Student: The target is a MoaF-like domain-containing protein from Actinomycetes, and the site consists mostly of strands, with some loops.

Target sequence: MTGNGFAPPPQNDKIGGPSTTELAGTVIEYTYSTGNRYRMEFDPQTLTFHLLEGSAPPHTVTLPYRARLIRCELYLVTWIVKPGIHVTLLVDLAERLVHVSAMMPPNQWEFFDLGHISVVQLPEESHL

Starting nanobody: QVQLQESGGGLVQAGGSLRLSCAASGSISGIYNIGWYRQAPGKLRELVAAIEPFDVDVYADSVKGRFTISRDNAKNTVYLQMNSLKAEDTAVYYCNAKAKFNSKVKDYWGQGTQVTVSS

Predicted starting complex, target first:
């Protein structure tokens, strides 16, 4: 029995932990159930996503992002398109999956899907 | 189960402007793409402008710099502002929404609105 209902949170050095840039240099290509196929390229401070195939002509967007390592090869990635519009991804390199949740105020248009990663390029290509 | 109601078409002189509206209703929470297509007589239907997932506006090359897509989320309405209109913009303009319900993707179309650009 604990002393009461106010037990402190478990000790975890990662609580409130910082963002990671470990994805820098990584390139993934993935396809959502809608058929939209994207390439996403990570730099230390920005990501660039390209629509390669799907519901519109090819286009490219570069935006600042934050990422957190959840566990080996699993990342939480988020970016803000504009105030009030957030995109969150779980990038699972081990299982080759991308989970997406994006919501637009006033919460009337939502993109919630699971994509398959068909290409992974890691930042081991440079030995400089 | 998405209904789309277009408005704003009509006759306009070359160099003029027009604004199209598309009001969406019904099961709109599954919409992941909404935009405008057009079809001129004897031509295939072509994308004009769309709002892609993650609030990305995309345009056909032929309308970049002249047309602007926008939305009013409170009214569930998407607009196409058409400036510097040319005779080649004459077409029936269709609102299209792409939605995902469960595992199924569906296209929904408005009835179309005629835009005629006179010289």
């Amino acid at each position: 029995m604990t002393g009461n209902g106010f037990a402190p949170p478990p000790q975890n050095d990662k609580i409130g932990g910082p963002s990671t840039t470990e994805l820098a240099g990584t390139v993934i290509e993935y396809t959502y159930s809608t058929g939209n196929r994207y390439r996403m390229e990570f730099d230390p401070q920005t990501l660039t996503f390209h629509l390669l195939e799907g519901s519109a002509p090819p286009h490219t967007v570069t935006l600042p992002y934050r990422a957190r390592l959840i566990r080996c090869e699993l990342y939480l990635v988020t970016w803000i398109v504009k105030p009030g519009i957030h995109v969150t991804l779980l990038v699972d390199l081990a299982e080759r999956l991308v989970h997406v949740s994006a919501m637009m105020p006033p919460n009337q248009w939502e993109f919630f899907d699971l994509g398959h990663i068909s290409v992974v390029q890691l930042p081991e290509e440079s030995h400089l | 189960q998405v209904q789309l109601q277009e408005s704003g078409g009509g006759l306009v002189q070359a160099g003029g402007s027009l604004r199209l509206s598309c009001a969406a209703s019904g099961s709109i929470s599954g919409i992941y793409n909404i935009g405008w297509y057009r079809q001129a007589p004897g031509k295939l239907r072509e994308l004009v402008a769309a709002i892609e997932p993650f609030d990305v506006d995309v345009y056909a090359d032929s309308v970049k710099g002249r047309f602007t897509i926008s939305r009013d989320n409170a009214k569930n309405t998407v607009y196409l502002q058409m400036n510097s209109l040319k005779a080649e913009d004459t077409a029936v303009y269709y609102c299209n929404a792409k939605a995902k319900f469960n595992s199924k993707v569906k296209d929904y179309w408005g009835q179309g609105t005629q835009v005629t650009v006179s010289s």

Tutor: None of these binders has been made or tested; all structures and outcomes are predictions.

Student: The first round puts leucine in place of Val58, which sits in the binder's CDR2 against target His59. Is the binder improved?

Tutor: It appears not; predicted binding worsens. No reliable pose emerges, so the cause is unclear.

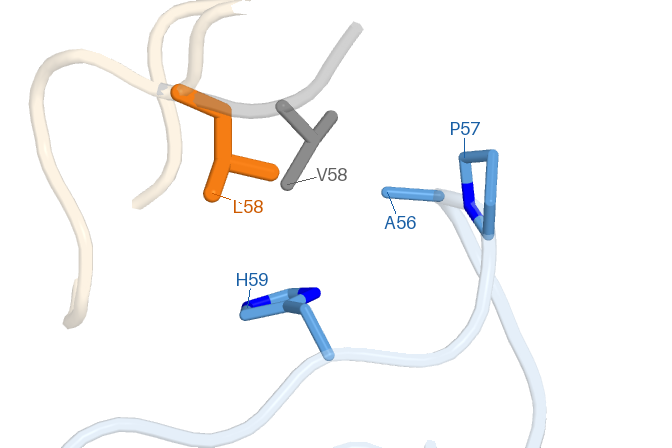
Leucine (orange) replaces Val58 (gray) near target Pro57 and His59 (blue). Throughout, dashed lines are the polar contacts of just the one model drawn; the text counts only contacts that most of the models share.

Student: Phe54 in CDR2 lies among target Tyr38, Phe49, Val87, Val100, Ala102 and Phe111. Does tyrosine in its place improve complementarity?

Tutor: Yes, modelled binding improves, making this the running best. The ring packs among aromatic and aliphatic side chains, now including target Trp79 and Leu89, and hydrogen-bonds to target Tyr30 and Tyr32. The hydroxyl probably suits a greasy pocket that also offers polar partners.

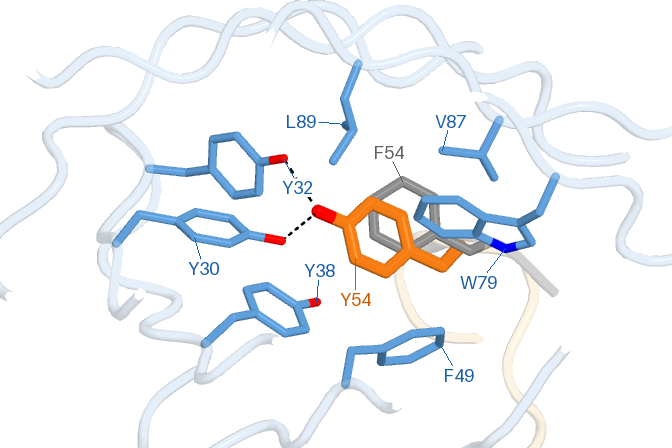
Tyrosine replaces Phe54 among target Tyr30, Tyr32, Tyr38 and Trp79.

Student: Is complex formation favoured by tyrosine in place of Ile31, a CDR1 residue resting on target Trp109?

Tutor: Strongly disfavoured, in the prediction. The pose is uncertain, but the ring may be too bulky there.

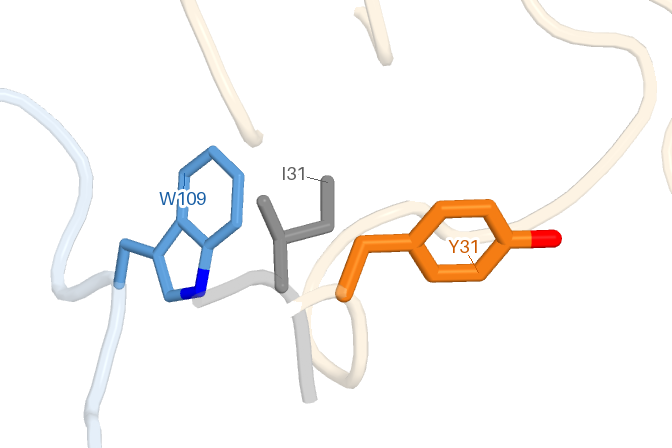
Tyrosine replaces Ile31 beside target Trp109.

Student: Next come glutamine in place of CDR1's Asn33, which grazes target Ser55 and Met104, and leucine in place of Val58, on target His59. An improvement over the running best?

Tutor: No, a large predicted step backward. There is no dependable pose, and glutamine's own effect isn't isolated.

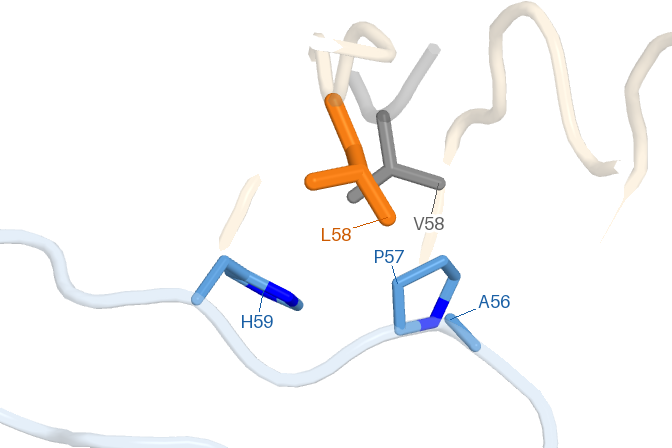
Leucine replaces Val58 near target Ala56, Pro57 and His59.

Student: Binder Asp55 forms a salt bridge with target Lys82 and touches Ile85 and Pro105. Suppose serine takes its place, with isoleucine in place of Asn33 and glycine in place of Val58. An upgrade?

Tutor: No, a predicted downgrade. The pose shifts: the serine hydrogen-bonds to target His59, the isoleucine meets target Ser55, and the glycine hardly reaches anything. Losing valine's packing may contribute.

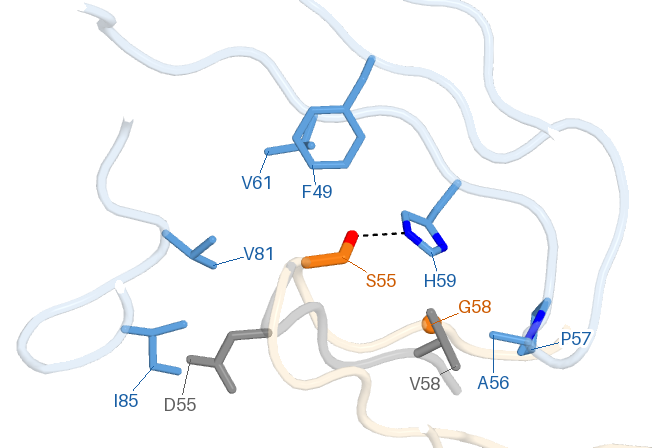
Serine replaces Asp55 and glycine replaces Val58 near target Phe49 and His59.

Student: Is the binder improved by leucine in place of CDR1's Ile28, on target Trp109, plus glycine in place of the salt-bridging Asp55?

Tutor: It appears so in the model, and both mutations join Tyr54 in the running best. Each makes only glancing contact, but binder Ser29 gains a backbone hydrogen bond with target Glu110, and binder Glu52 switches from target Ser55 to Tyr38. The loops may settle better, though neither mutation can be credited alone.

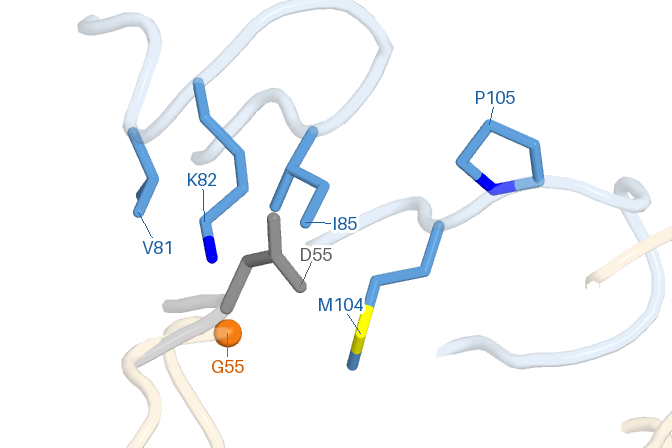
Glycine replaces Asp55 near target Lys82 and Ile85.

Student: Binder Asn33 now hydrogen-bonds to target Ser55, binder Ala50 skims target Ala56, and binder Pro53 leans on target Phe111. Do leucine, arginine and isoleucine in their respective places improve complementarity?

Tutor: No, computed binding worsens greatly. Without a trustworthy pose, the cause stays open.

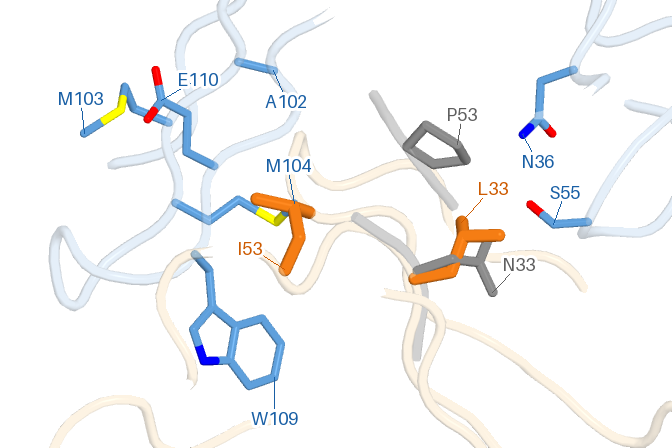
Isoleucine replaces Pro53 and leucine replaces Asn33, overlaid on the earlier pose, near target Ser55 and Met104.

Student: The binder's Tyr32, in CDR1, lies against target Thr34 and Phe111. Does glutamine in its place favour complex formation?

Tutor: It is predicted to disfavour it strongly. Glutamine keeps both neighbours, but the backbone bond to target Glu110 disappears. A flexible amide probably supports the loop less well than a broad ring.

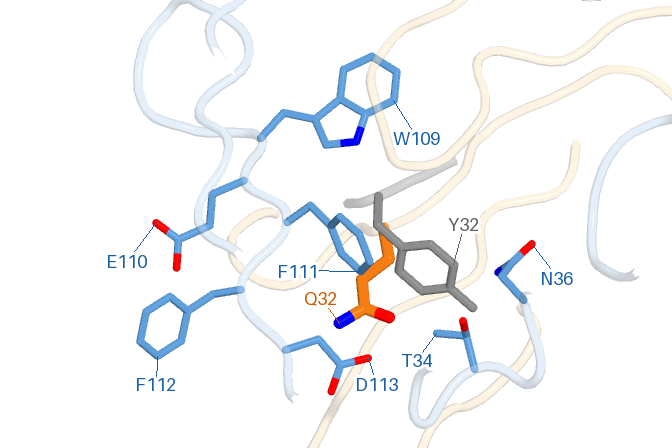
Glutamine replaces binder Tyr32 near target Thr34 and Phe111.

Student: Take aspartate in place of Gly55, which brushes target Val81, Lys82, Ile85 and Met104, with leucine in place of Val58, on target Pro57 and His59. An improvement?

Tutor: No, a large modelled step backward. Aspartate meets target Ile85 and Met104 without a salt bridge, and leucine keeps only target His59. Hydrogen bonds to target Glu110 and Tyr38 vanish, suggesting disturbed loops.

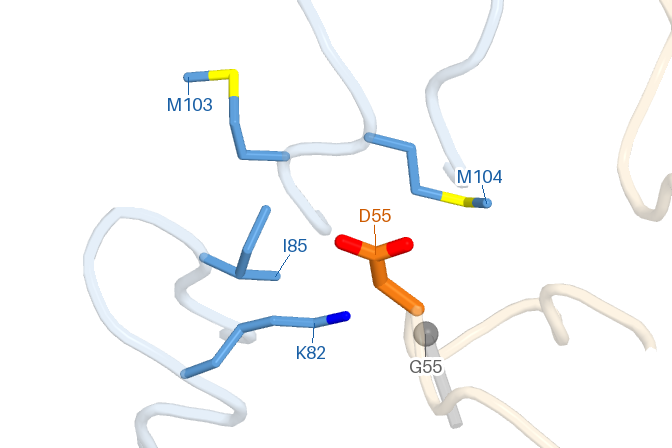
Aspartate replaces Gly55 near target Ile85 and Met104.

Student: Suppose glycine goes in place of binder Tyr32, removing the ring from target Thr34 and Phe111. An upgrade?

Tutor: No, a severe predicted downgrade. Glycine only skims target Thr34 and Asn36, and the Glu110 bond goes again. Together with the glutamine result, this suggests the ring matters.

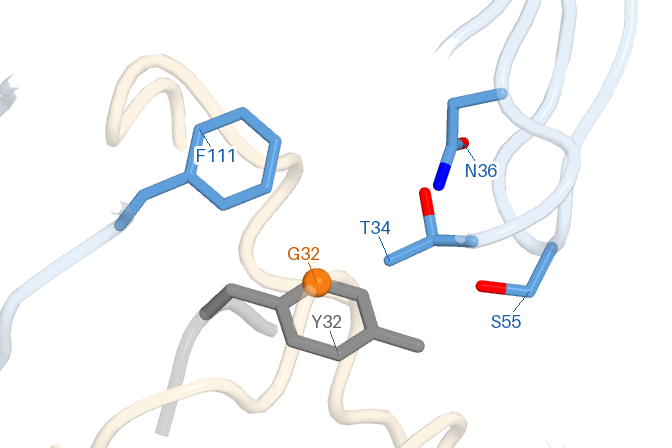
Glycine replaces binder Tyr32 near target Thr34, Asn36 and Phe111.

Student: Is the binder improved by leucine alone in place of Asn33, the hydrogen-bond partner of target Ser55?

Tutor: It appears not; predicted binding is about the same, so the running best stays. Leucine still touches that serine, so the hydrogen bond seems dispensable. The backbone bond to target Glu110 also goes, so its loss alone is unlikely to explain the earlier setbacks.

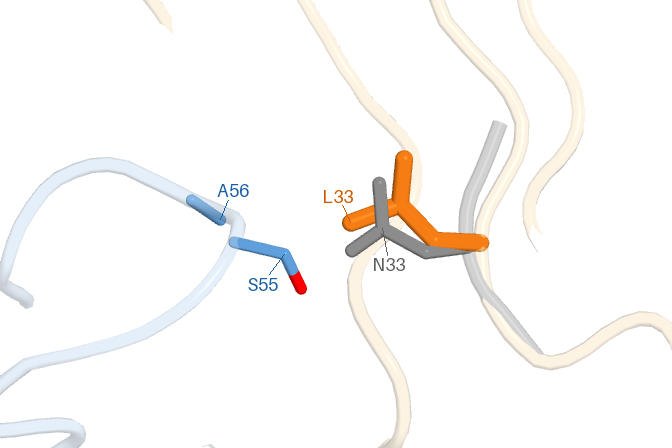
Leucine replaces Asn33 beside target Ser55 and Ala56.

Student: Does aspartate alone in place of Gly55, lightly touching target Lys82 and Ile85, improve complementarity?

Tutor: No, modelled binding worsens sharply. The salt bridge to target Lys82 returns, but bonds to target Glu110 and Tyr38 are lost. In this version of the binder, the charge pair may come at the expense of overall fit.

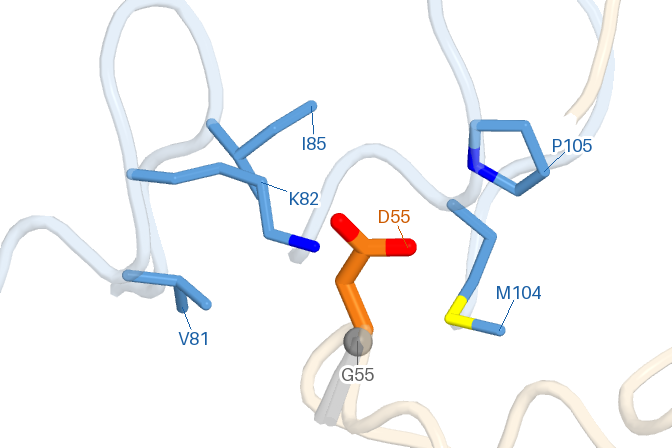
Aspartate replaces Gly55 near target Lys82 and Ile85.

Student: Is complex formation favoured by leucine in place of the pocket-filling Tyr54, valine in place of Gly55, near target Lys82, and leucine in place of Val58, on target His59?

Tutor: Heavily disfavoured, by prediction, with no convincing pose. Losing tyrosine's ring and hydroxyl is a plausible cause, but it isn't isolated.

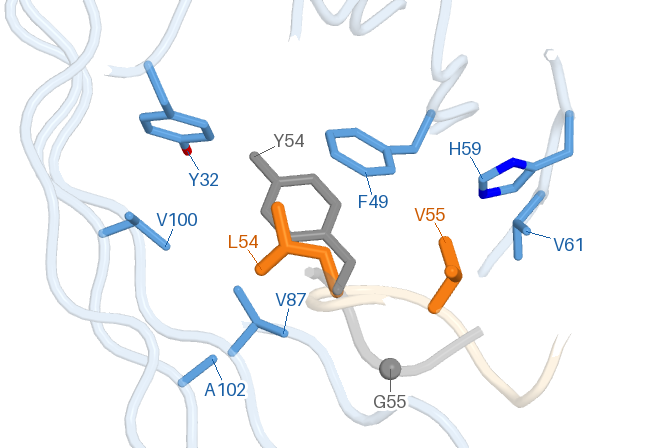
Leucine replaces Tyr54 and valine replaces Gly55 near target Tyr32, Phe49 and Val87.

Student: Gly30 in CDR1 just reaches target Gln108 and Glu110. Is lysine in its place an improvement over the running best?

Tutor: No, it's predicted to be on par and isn't kept. Lysine only grazes target Gln108 and forms no salt bridge, so its charge probably adds little.

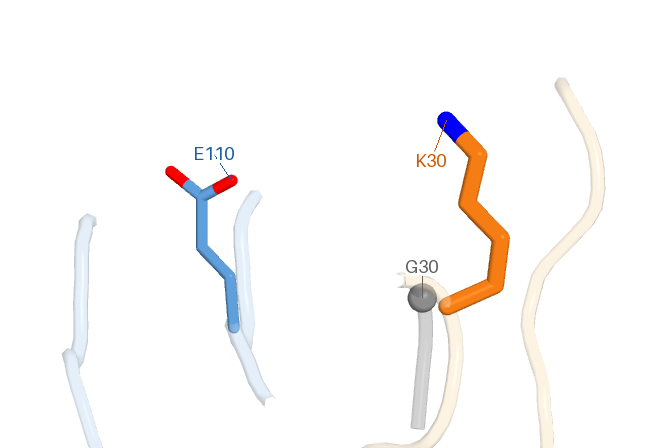
Lysine replaces Gly30 near target Glu110.

Student: Suppose the binder has glutamine in place of Tyr32 and leucine in place of Pro53, both of which touch target Phe111. An upgrade?

Tutor: No, a large computed downgrade. Leucine meets target Asn36 and Phe111, but the glutamine and binder Tyr54 lose that phenylalanine. Glutamine is similarly costly alone, so leucine may not be to blame.

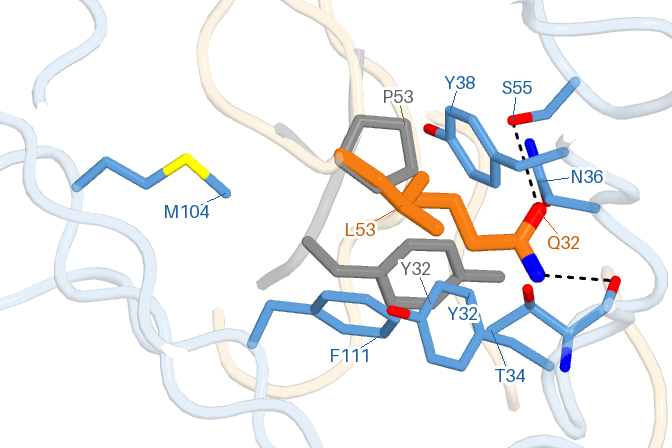
Leucine replaces Pro53 and glutamine replaces binder Tyr32 near target Thr34, Asn36 and Phe111.

Student: Is the binder improved by valine in place of Ile34, on target Trp109, phenylalanine in place of Pro53, on target Phe111, and isoleucine in place of Tyr54, in the pocket?

Tutor: It appears not; expected binding is far worse. No pose is reliable, though losing the pocket tyrosine is again a suspect.

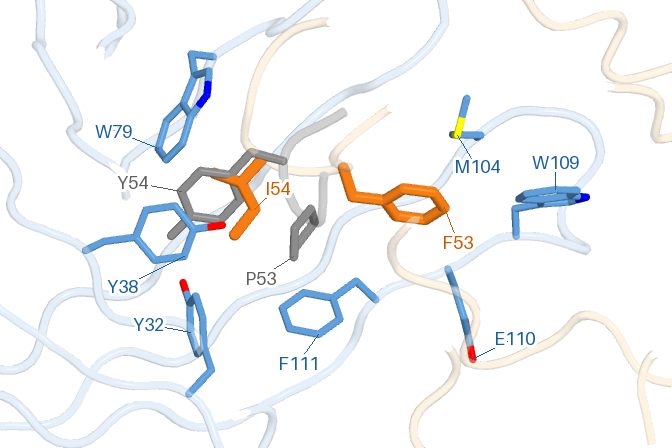
Isoleucine replaces Tyr54 and phenylalanine replaces Pro53 near target Tyr38, Trp79 and Phe111.

Student: Does complementarity improve with leucine in place of both Asn33, bonded to target Ser55, and CDR3's Val105, against target Thr34?

Tutor: No, predicted binding is essentially unchanged, and neither is kept. The leucines retain those neighbours, the first adding target Ala56, so both positions seem tolerant.

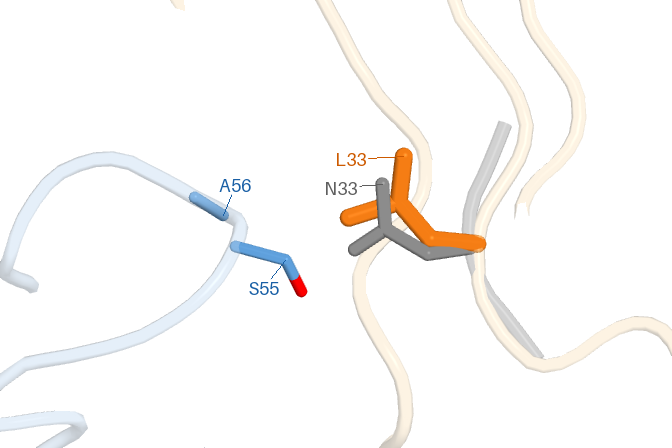
Leucine replaces Asn33 near target Ser55 and Ala56.

Student: Consider proline in place of Leu28, which skims target Gln108 and Trp109, leucine in place of Pro53, on target Phe111, and aspartate in place of Gly55, near target Lys82. Is complex formation favoured?

Tutor: Favoured in the model, giving a new running best. Proline rests on target Trp109, leucine reaches target Tyr32, Tyr38 and Phe111, and aspartate forms the salt bridge with target Lys82. Binder Gly30 takes over the backbone bond to target Glu110. Since aspartate alone is harmful, its companions may reshape the loops to accommodate it.

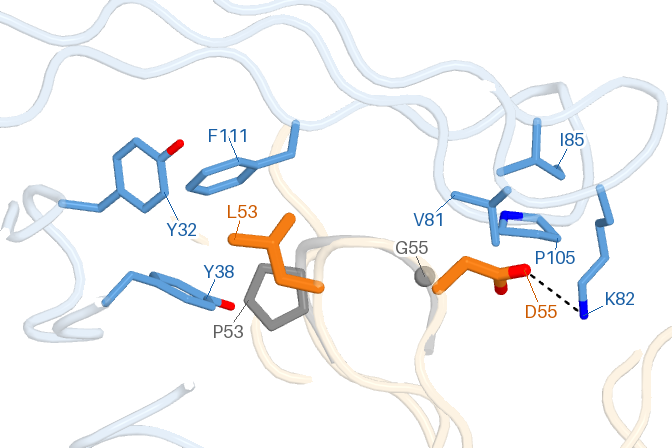
Leucine replaces Pro53 and aspartate replaces Gly55 near target Tyr38, Lys82 and Phe111.

Student: Which design is best overall?

Tutor: That one, predicted to bind far better than the start, from which it differs by Pro28, Leu53 and Tyr54: QVQLQESGGGLVQAGGSLRLSCAASGSPSGIYNIGWYRQAPGKLRELVAAIELYDVDVYADSVKGRFTISRDNAKNTVYLQMNSLKAEDTAVYYCNAKAKFNSKVKDYWGQGTQVTVSS

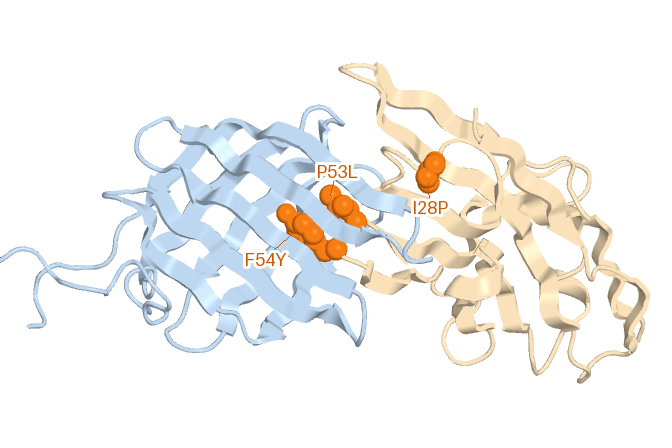
The final complex shows the target in pale blue, the binder in pale orange and the changed side chains as orange spheres.

Student: What does this target want from a binder?

Tutor: The predictions favour tyrosine at binder position 54, filling the hydrophobic pocket while hydrogen-bonding to target Tyr30 and Tyr32. They also favour the binder's Tyr32 ring against target Thr34 and Phe111, its nonpolar Pro28 and Ile31 on target Trp109, and its compact Val58 against target His59.

Binder position 55 depends on its company: glycine is preferred alongside Leu28 and Pro53, while aspartate works with Pro28 and the hydrophobic Leu53. Binder positions 30, 33 and 105 tolerate some change without gain.

In the binder, the predictions advise against tyrosine at 31, leucine at 58, glutamine or glycine at 32, and probably aliphatic residues at 54, although those appear only in combinations.